Target, NHP2-like protein 1: MSEVEVNPKAYPLADAQLTKTLLDLVQQSCNYKQLRKGANEATKTLNRGIAEFIVMAADAEPLEIILHLPLLCEDKNVPYVFVRSKQALGRACGVSRPVIACSITIKEGSQLKPQIQSVQQAIERLLV

Starting nanobody, numbered sequentially along the chain: QVQLVESGGGMVQPGGSLRLSCAASGFTVYNNLMSWVRRAPGKGPEWVSTIRSRVDKTSYADSVKGRFTISRDNAKNTLYLQMNSLKPEDTALYYCATPLWDDGLREPHWGQGTQVTVSS

In silico complex, binder last:
Amino acid sequence: MSEVEVNPKAYPLADAQLTKTLLDLVQQSCNYKQLRKGANEATKTLNRGIAEFIVMAADAEPLEIILHLPLLCEDKNVPYVFVRSKQALGRACGVSRPVIACSITIKEGSQLKPQIQSVQQAIERLLV
Amino acid sequence: QVQLVESGGGMVQPGGSLRLSCAASGFTVYNNLMSWVRRAPGKGPEWVSTIRSRVDKTSYADSVKGRFTISRDNAKNTLYLQMNSLKPEDTALYYCATPLWDDGLREPHWGQGTQVTVSS
């Protein structure tokens, strides 16, 4: 479904199917202690070189408070994607408040590696 | 002004090889994620391959893995797709594509494409 109410700067935007996959992976990443929650934490993981990919919420108010993240991700060559709802992202992160950004982090030997790689490829497909 | 000009297409027999080129201007290939996308007759666009900015990390659609290789020449600002072991199913119009920033928006850009026809 095309969504005219989503800020066009929230690019790339995951479709419904990818969103479900992303939120499940965020929740698993939290359980495996491979998740950092919040825009400041996401920034730190990017600067430290430990981010696998970044998930952001398109309904952050104002969106501009996280728009440095796409640029930093491109500079650090880290995939990134927006989901529609900060409430849904917060629930996937295991908290009762909205989350506008989070980082899935690198862990050697992670059981999540195949899922992370699959999501990274799916994000690349969205960019075309 | 951003331009992408694909070339190197043609007619080839099954099992043959072609190398496609995508000459870029108005931006640098090295600093941008670059993709190949193809459109077969009567079908929508199909993603083929991607190379990430600044590194040699590549990815491929399952249908082309082991047969196609994406690469770039940063000095010539050109993206390549080496296609080996070509099959009739690879017949398509091939585009290079990149998401570029324009006034705070990131949007895909692509060229006019180069035709690849694989037939006996």

All structures and binding outcomes described here were computed rather than measured.

## Variant 1: T50K+L105F

Relative to the starting design, T50K+L105F made the nanobody a poorer predicted binder. Binder T50 in CDR2 had rested against target E124, and binder L105 in CDR3 against the target's P8 and K9. The variant could not be placed reliably. Lysine could in principle have paired with the glutamate, but no net benefit appeared, and the starting design remained the current lead.

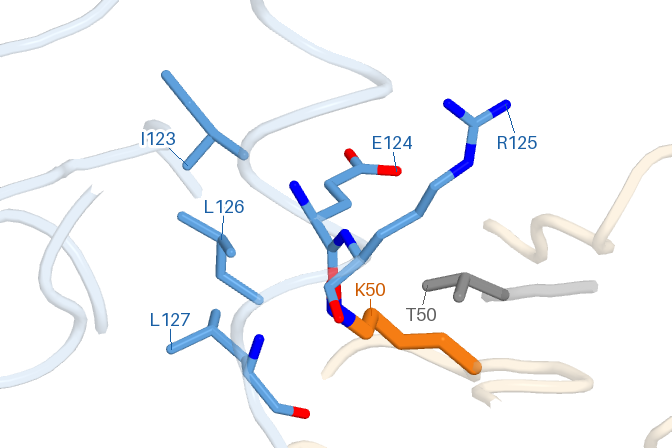
Binder mutation T50K is shown with the old side chain in gray, the new one in orange and target residues I123 to L127 in blue. Dashes in these pictures mark polar contacts in a single prediction; a bond that most other predictions lack is treated as absent in the text.

## Variant 2: T50Y+R52S

After T50Y+R52S, the binder showed a loss in predicted affinity, and both mutations were dropped. Binder R52 had lain against target N77 and P79 and formed a salt bridge with E124, the residue that binder T50 also touched. No dependable complex emerged, so crowding by tyrosine and loss of the arginine's reach and charge were only possible explanations.

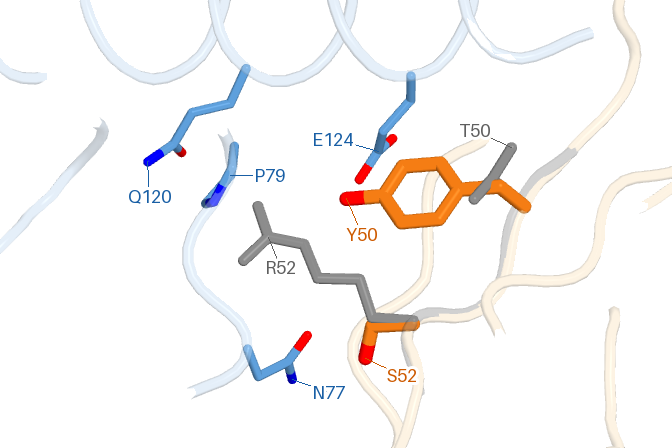
T50Y+R52S is superimposed on the earlier design's pose, with target N77, P79, Q120 and E124.

## Variant 3: S59T+L105K

The pair S59T+L105K was predicted to be neutral for binding and was not retained. Binder T59 preserved the serine's hydrogen bond to target E124 and added packing against it, whereas K105 only grazed target P8 and K9. Binder R52 gained a hydrogen bond to target N77 and lost its contact with P79. These changes may have been minor, or may have cancelled.

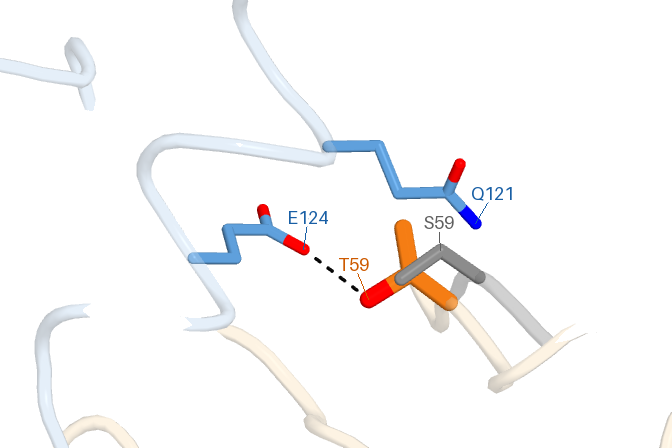
S59T is shown with target Q121 and E124.

## Variant 4: S59H

Compared with the current lead, S59H gave an equivalent predicted binder, so serine stayed. Histidine packed against target E124 in place of the serine's hydrogen bond. Binder R52 again exchanged contact with target P79 for a hydrogen bond to N77, and binder W101 lost contact with target P70. The hydroxyl at position 59 thus appeared replaceable.

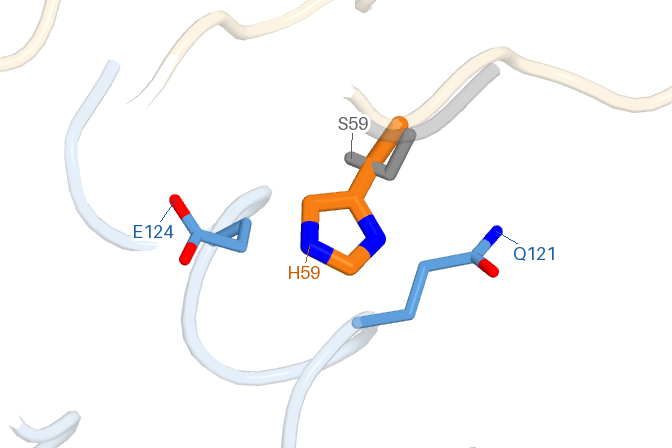
S59H is shown beside target Q121 and E124.

## Variant 5: S53A+P99L

With S53A+P99L, computed affinity fell below that of the current lead, which was kept. Binder S53 had made a backbone hydrogen bond to target N77, and binder P99 had packed against target L127. The variant had no reliable binding mode. Alanine can retain a backbone bond, and replacing proline might have loosened CDR3, but the two effects were not separated.

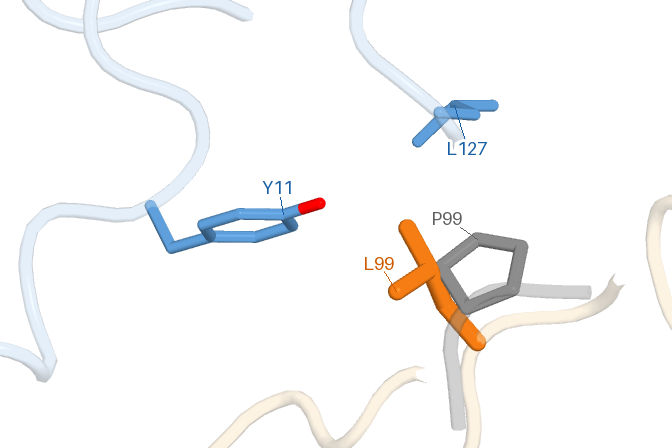
P99L is shown with target Y11 and L127.

## Variant 6: R52V+R54E

The combination R52V+R54E was modelled as destabilizing for binding and was discarded. It removed the binder arginine that bridged to target E124 and put an acid at position 54, which had lightly touched target D75. The new geometry was uncertain, but making CDR2 more negative plausibly suited these acidic neighbors poorly.

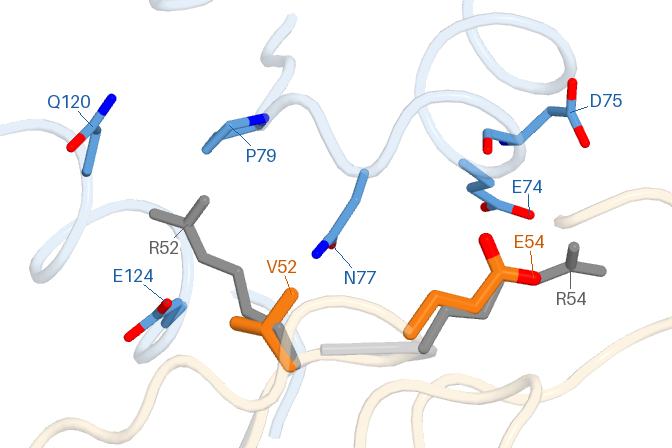
R52V+R54E is overlaid on the earlier design's pose, with target residues including D75, N77, P79 and E124.

## Variant 7: A97I+G104L

A97I+G104L produced a weaker predicted binder than the current lead and was not adopted. Binder A97 had only brushed the target's terminal V128, as binder G104 had target K9. Larger hydrophobic side chains might have filled these gaps, yet no trustworthy complex was obtained, and the contacts left the loss unexplained.

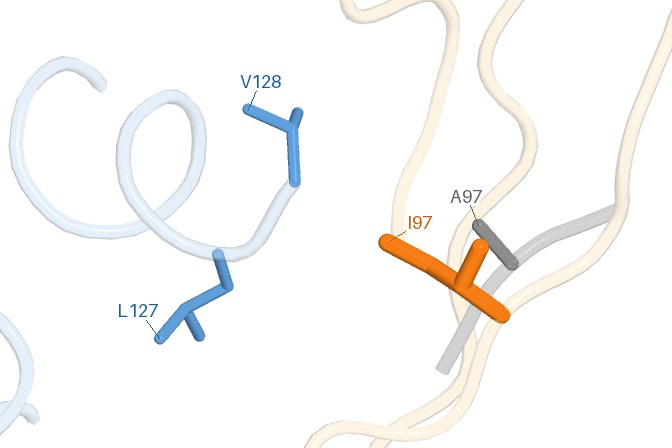
A97I is shown with target L127 and V128.

## Variant 8: R54Y+R106Y

After R54Y+R106Y, predicted affinity dropped sharply, and the current lead stood. Binder R106 had packed against target Y11 and E74, formed a salt bridge with E74 and hydrogen-bonded to Y80, while binder R54 had made only marginal contact. Tyrosine cannot supply that ion pair, which made R106Y the likelier cause, although it was not isolated and the variant's placement was unresolved.

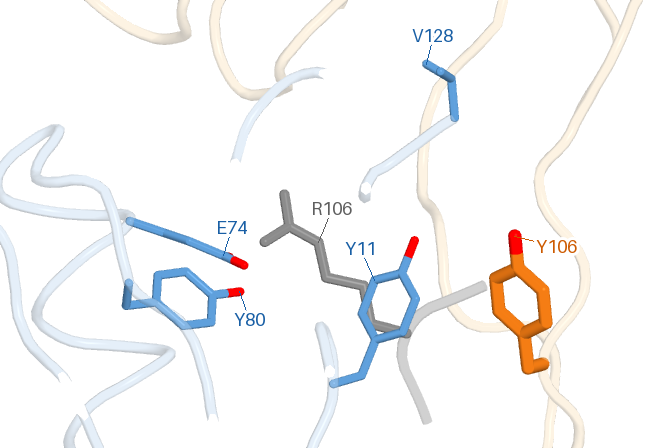
R106Y is superimposed on the earlier design's pose, with target Y11, E74, Y80 and V128.

## Variant 9: V55D

The single mutation V55D was predicted to stabilize binding, and this variant became the current lead. Binder V55 had scarcely reached target N77, whereas aspartate formed a hydrogen bond with it, and binder S53 gained a further bond to the same residue. A carboxylate can accept a hydrogen bond from an asparagine amide, which valine's side chain cannot. This polar network apparently outweighed the loss of binder R52's contact with target P79 and its salt bridge to E124.

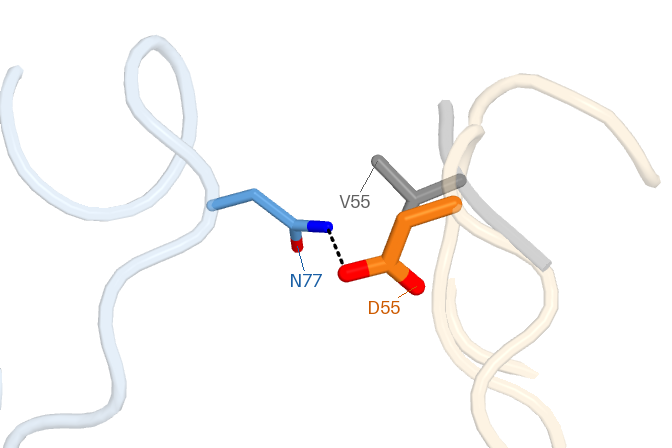
V55D is shown with target N77.

## Variant 10: D102E

Relative to the current lead, D102E gave a comparable binder in the prediction and was not carried forward. Neither acid at this CDR3 position contacted the target consistently, which probably explained why an extra methylene mattered little. Elsewhere, binder S59 gained packing against target Q121.

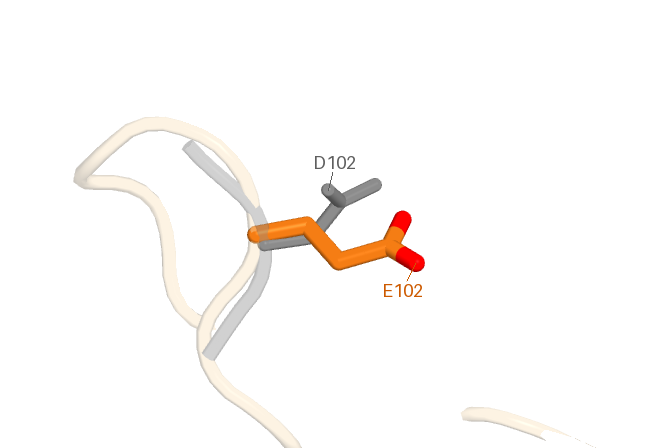
D102E is shown with no target residue near enough to be drawn.

## Variant 11: S35M+R106M

Following S35M+R106M, the binder showed a large loss in modelled affinity, and neither mutation was kept. Binder S35 had made only glancing contact with target V128. Methionine at 106 preserved a long side chain but lacked the guanidinium group that had engaged target E74 and Y80. No reliable pose was found. The result again suggested a need for R106, without excluding harm from M35.

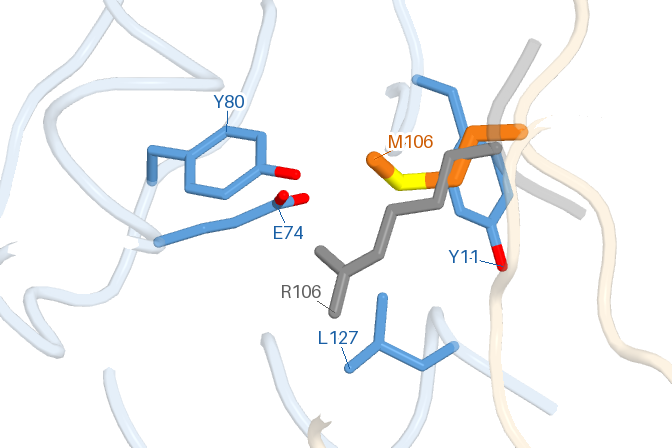
R106M is shown with target Y11, E74, Y80 and L127.

## Variant 12: W101R+E107I

The pair W101R+E107I was computed to be stabilizing for binding, and both joined D55 in the current lead. Binder W101 had covered target P70, L71 and E74 and hydrogen-bonded to E74. Arginine kept the L71 contact and formed a salt bridge with E74, while binder S35 gained packing against target V128. Binder residue 107 had no persistent contact before or after. The new ion pair was a plausible source of the gain, but removing the acid at 107 could also have helped through charge or loop shape.

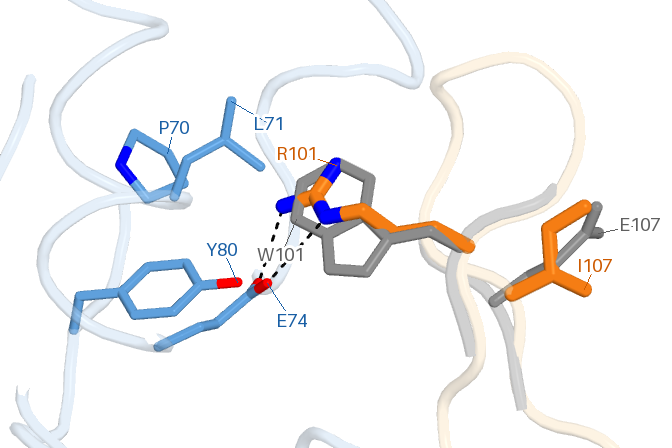
W101R+E107I is shown with target P70, L71, E74 and Y80.

## Variant 13: L33N

Against the current lead, L33N made a much poorer predicted binder and was rejected. Binder L33 in CDR1 had packed against target E124 in that lead, whereas asparagine only skimmed target N77 and L127. The two side chains are similar in size, so the loss suggested a need for nonpolar packing against the target's last helix.

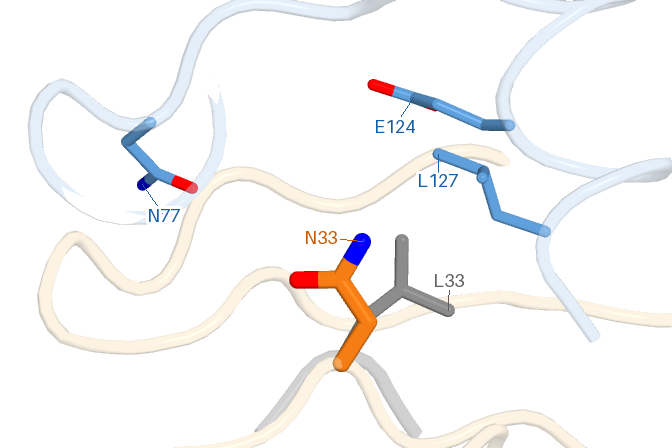
L33N is shown with target N77, E124 and L127.

## Variant 14: A97W+D102E

After A97W+D102E, the binder gained predicted affinity and became the current lead. Binder A97 had by then packed against target V128, and tryptophan extended this to L127. Binder W47 also gained contact with V128, while S35 and P108 lost theirs and P99 lost its contact with target L127. Binder E102 made no steady contact. Since D102E alone had been neutral in an earlier lead, the gain probably came from the indole covering the target's hydrophobic terminal residues.

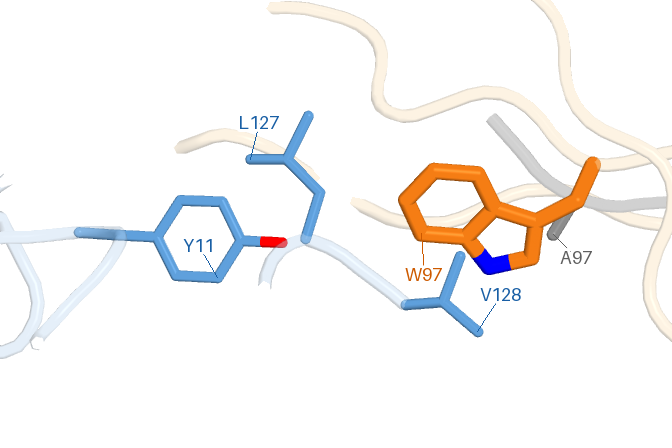
A97W is shown with target Y11, L127 and V128.

## Variant 15: T50R+L105W

The combination T50R+L105W was predicted to be strongly destabilizing for binding and was set aside. It enlarged the binder residues that had lain against target E124 and against P8 and K9, and the complex could no longer be modelled with confidence. As in variant 1, a long cation at 50 came with an aromatic at 105, so either could have fitted poorly.

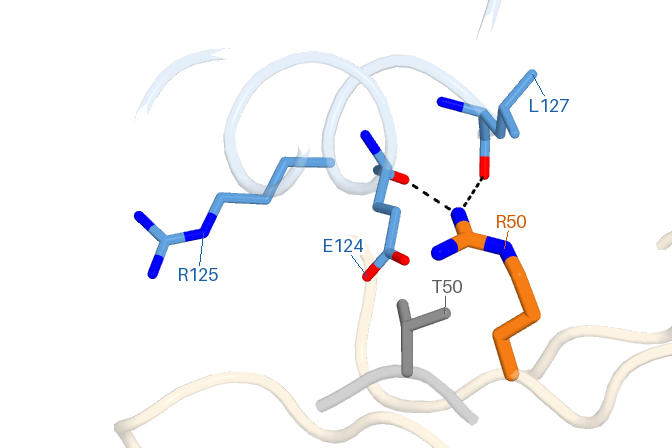
T50R is shown with target E124, R125 and L127.

## Variant 16: L33I+R106F

L33I+R106F yielded a poorer predicted binder than the current lead, which was retained. Binder L33 had packed against target L127, but isoleucine merely grazed L127 and E124. Binder F106 kept contact with target Y11 and gave up the arginine's interactions with E74 and Y80. Binder R101 also lost a hydrogen bond to Y80, while W47 gained packing against target E124. Both looser packing at 33 and the missing polar bonds could have contributed.

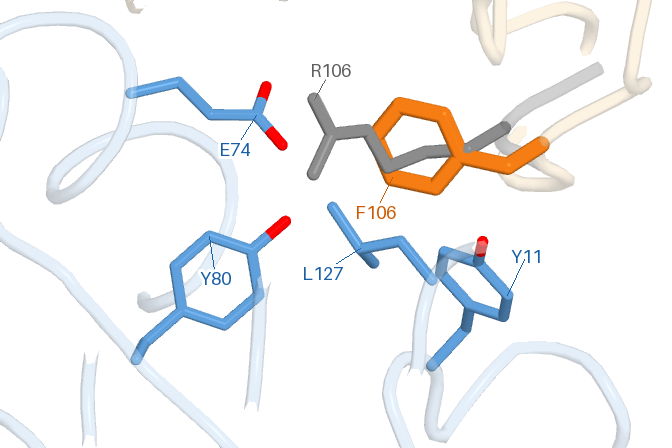
R106F is shown with target Y11, E74, Y80 and L127.

## Variant 17: T50D

With T50D, expected affinity fell far below that of the current lead, so threonine stayed. The mutation put a carboxylate where binder T50 had touched target E124. No dependable pose resulted, but charge repulsion or the cost of burying a charge was plausible. Variants carrying lysine, arginine or tyrosine here had also lost ground, consistent with a preference for a small, uncharged residue.

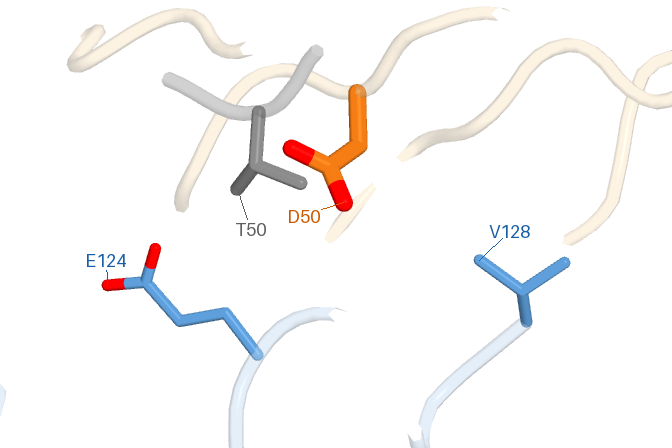
T50D is shown with target E124 and V128.

## Variant 18: D55V+R101W

The double reversion D55V+R101W was modelled as strongly destabilizing for binding and was not kept. Binder V55 lost the hydrogen bond to target N77. Binder W101 packed against target P70, L71 and E74 but lacked the arginine's salt bridge to E74 and hydrogen bond to Y80, and binder R106 lost its own bond to Y80.

Binder R52 recovered its salt bridge with target E124 and traded its bond to the N77 backbone for another to that residue, while binder W47 gained contact with E124. These gains evidently did not compensate, supporting the combined value of D55 and R101.

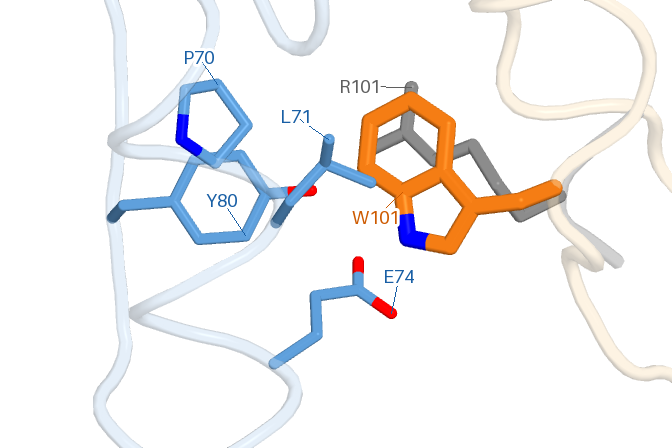
R101W is shown with target P70, L71, E74 and Y80.

## Final design

The best design was variant 14, carrying V55D+A97W+W101R+D102E+E107I: QVQLVESGGGMVQPGGSLRLSCAASGFTVYNNLMSWVRRAPGKGPEWVSTIRSRDDKTSYADSVKGRFTISRDNAKNTLYLQMNSLKPEDTALYYCWTPLREDGLRIPHWGQGTQVTVSS

It was predicted to bind far better than the starting nanobody, with moderate confidence in the modelled interface.

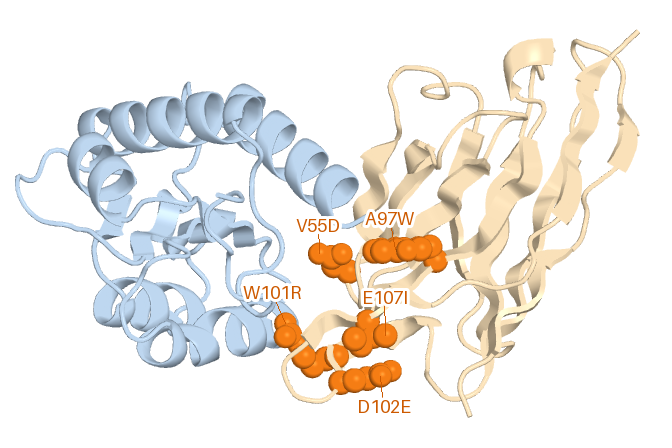
The whole final complex is shown with the target in pale blue, the binder in pale orange and side chains that differ from the start as orange spheres.

## What the predictions favored

Around target E74 and Y80, the predictions favored arginines at binder positions 101 and 106, each supplying a salt bridge and a hydrogen bond while packing against target L71 and Y11, respectively. Target N77 was best served by hydrogen-bonding partners in CDR2, with D55 alongside R52 and S53. The target's terminal L127 and V128 suited hydrophobic cover from binder L33, V37, W47 and W97. Opposite target E124, the small, neutral T50 outperformed every alternative tried.

Binder positions 59 and 102 tolerated the substitutions tested, and a salt bridge from R52 to target E124 appeared dispensable. The clearest changes to avoid were asparagine at binder position 33 and aspartate at 50. On the evidence of paired mutations only, the predictions also disfavored bulky residues at 50, aromatics at 105, short side chains at 52 and every tested replacement of R106.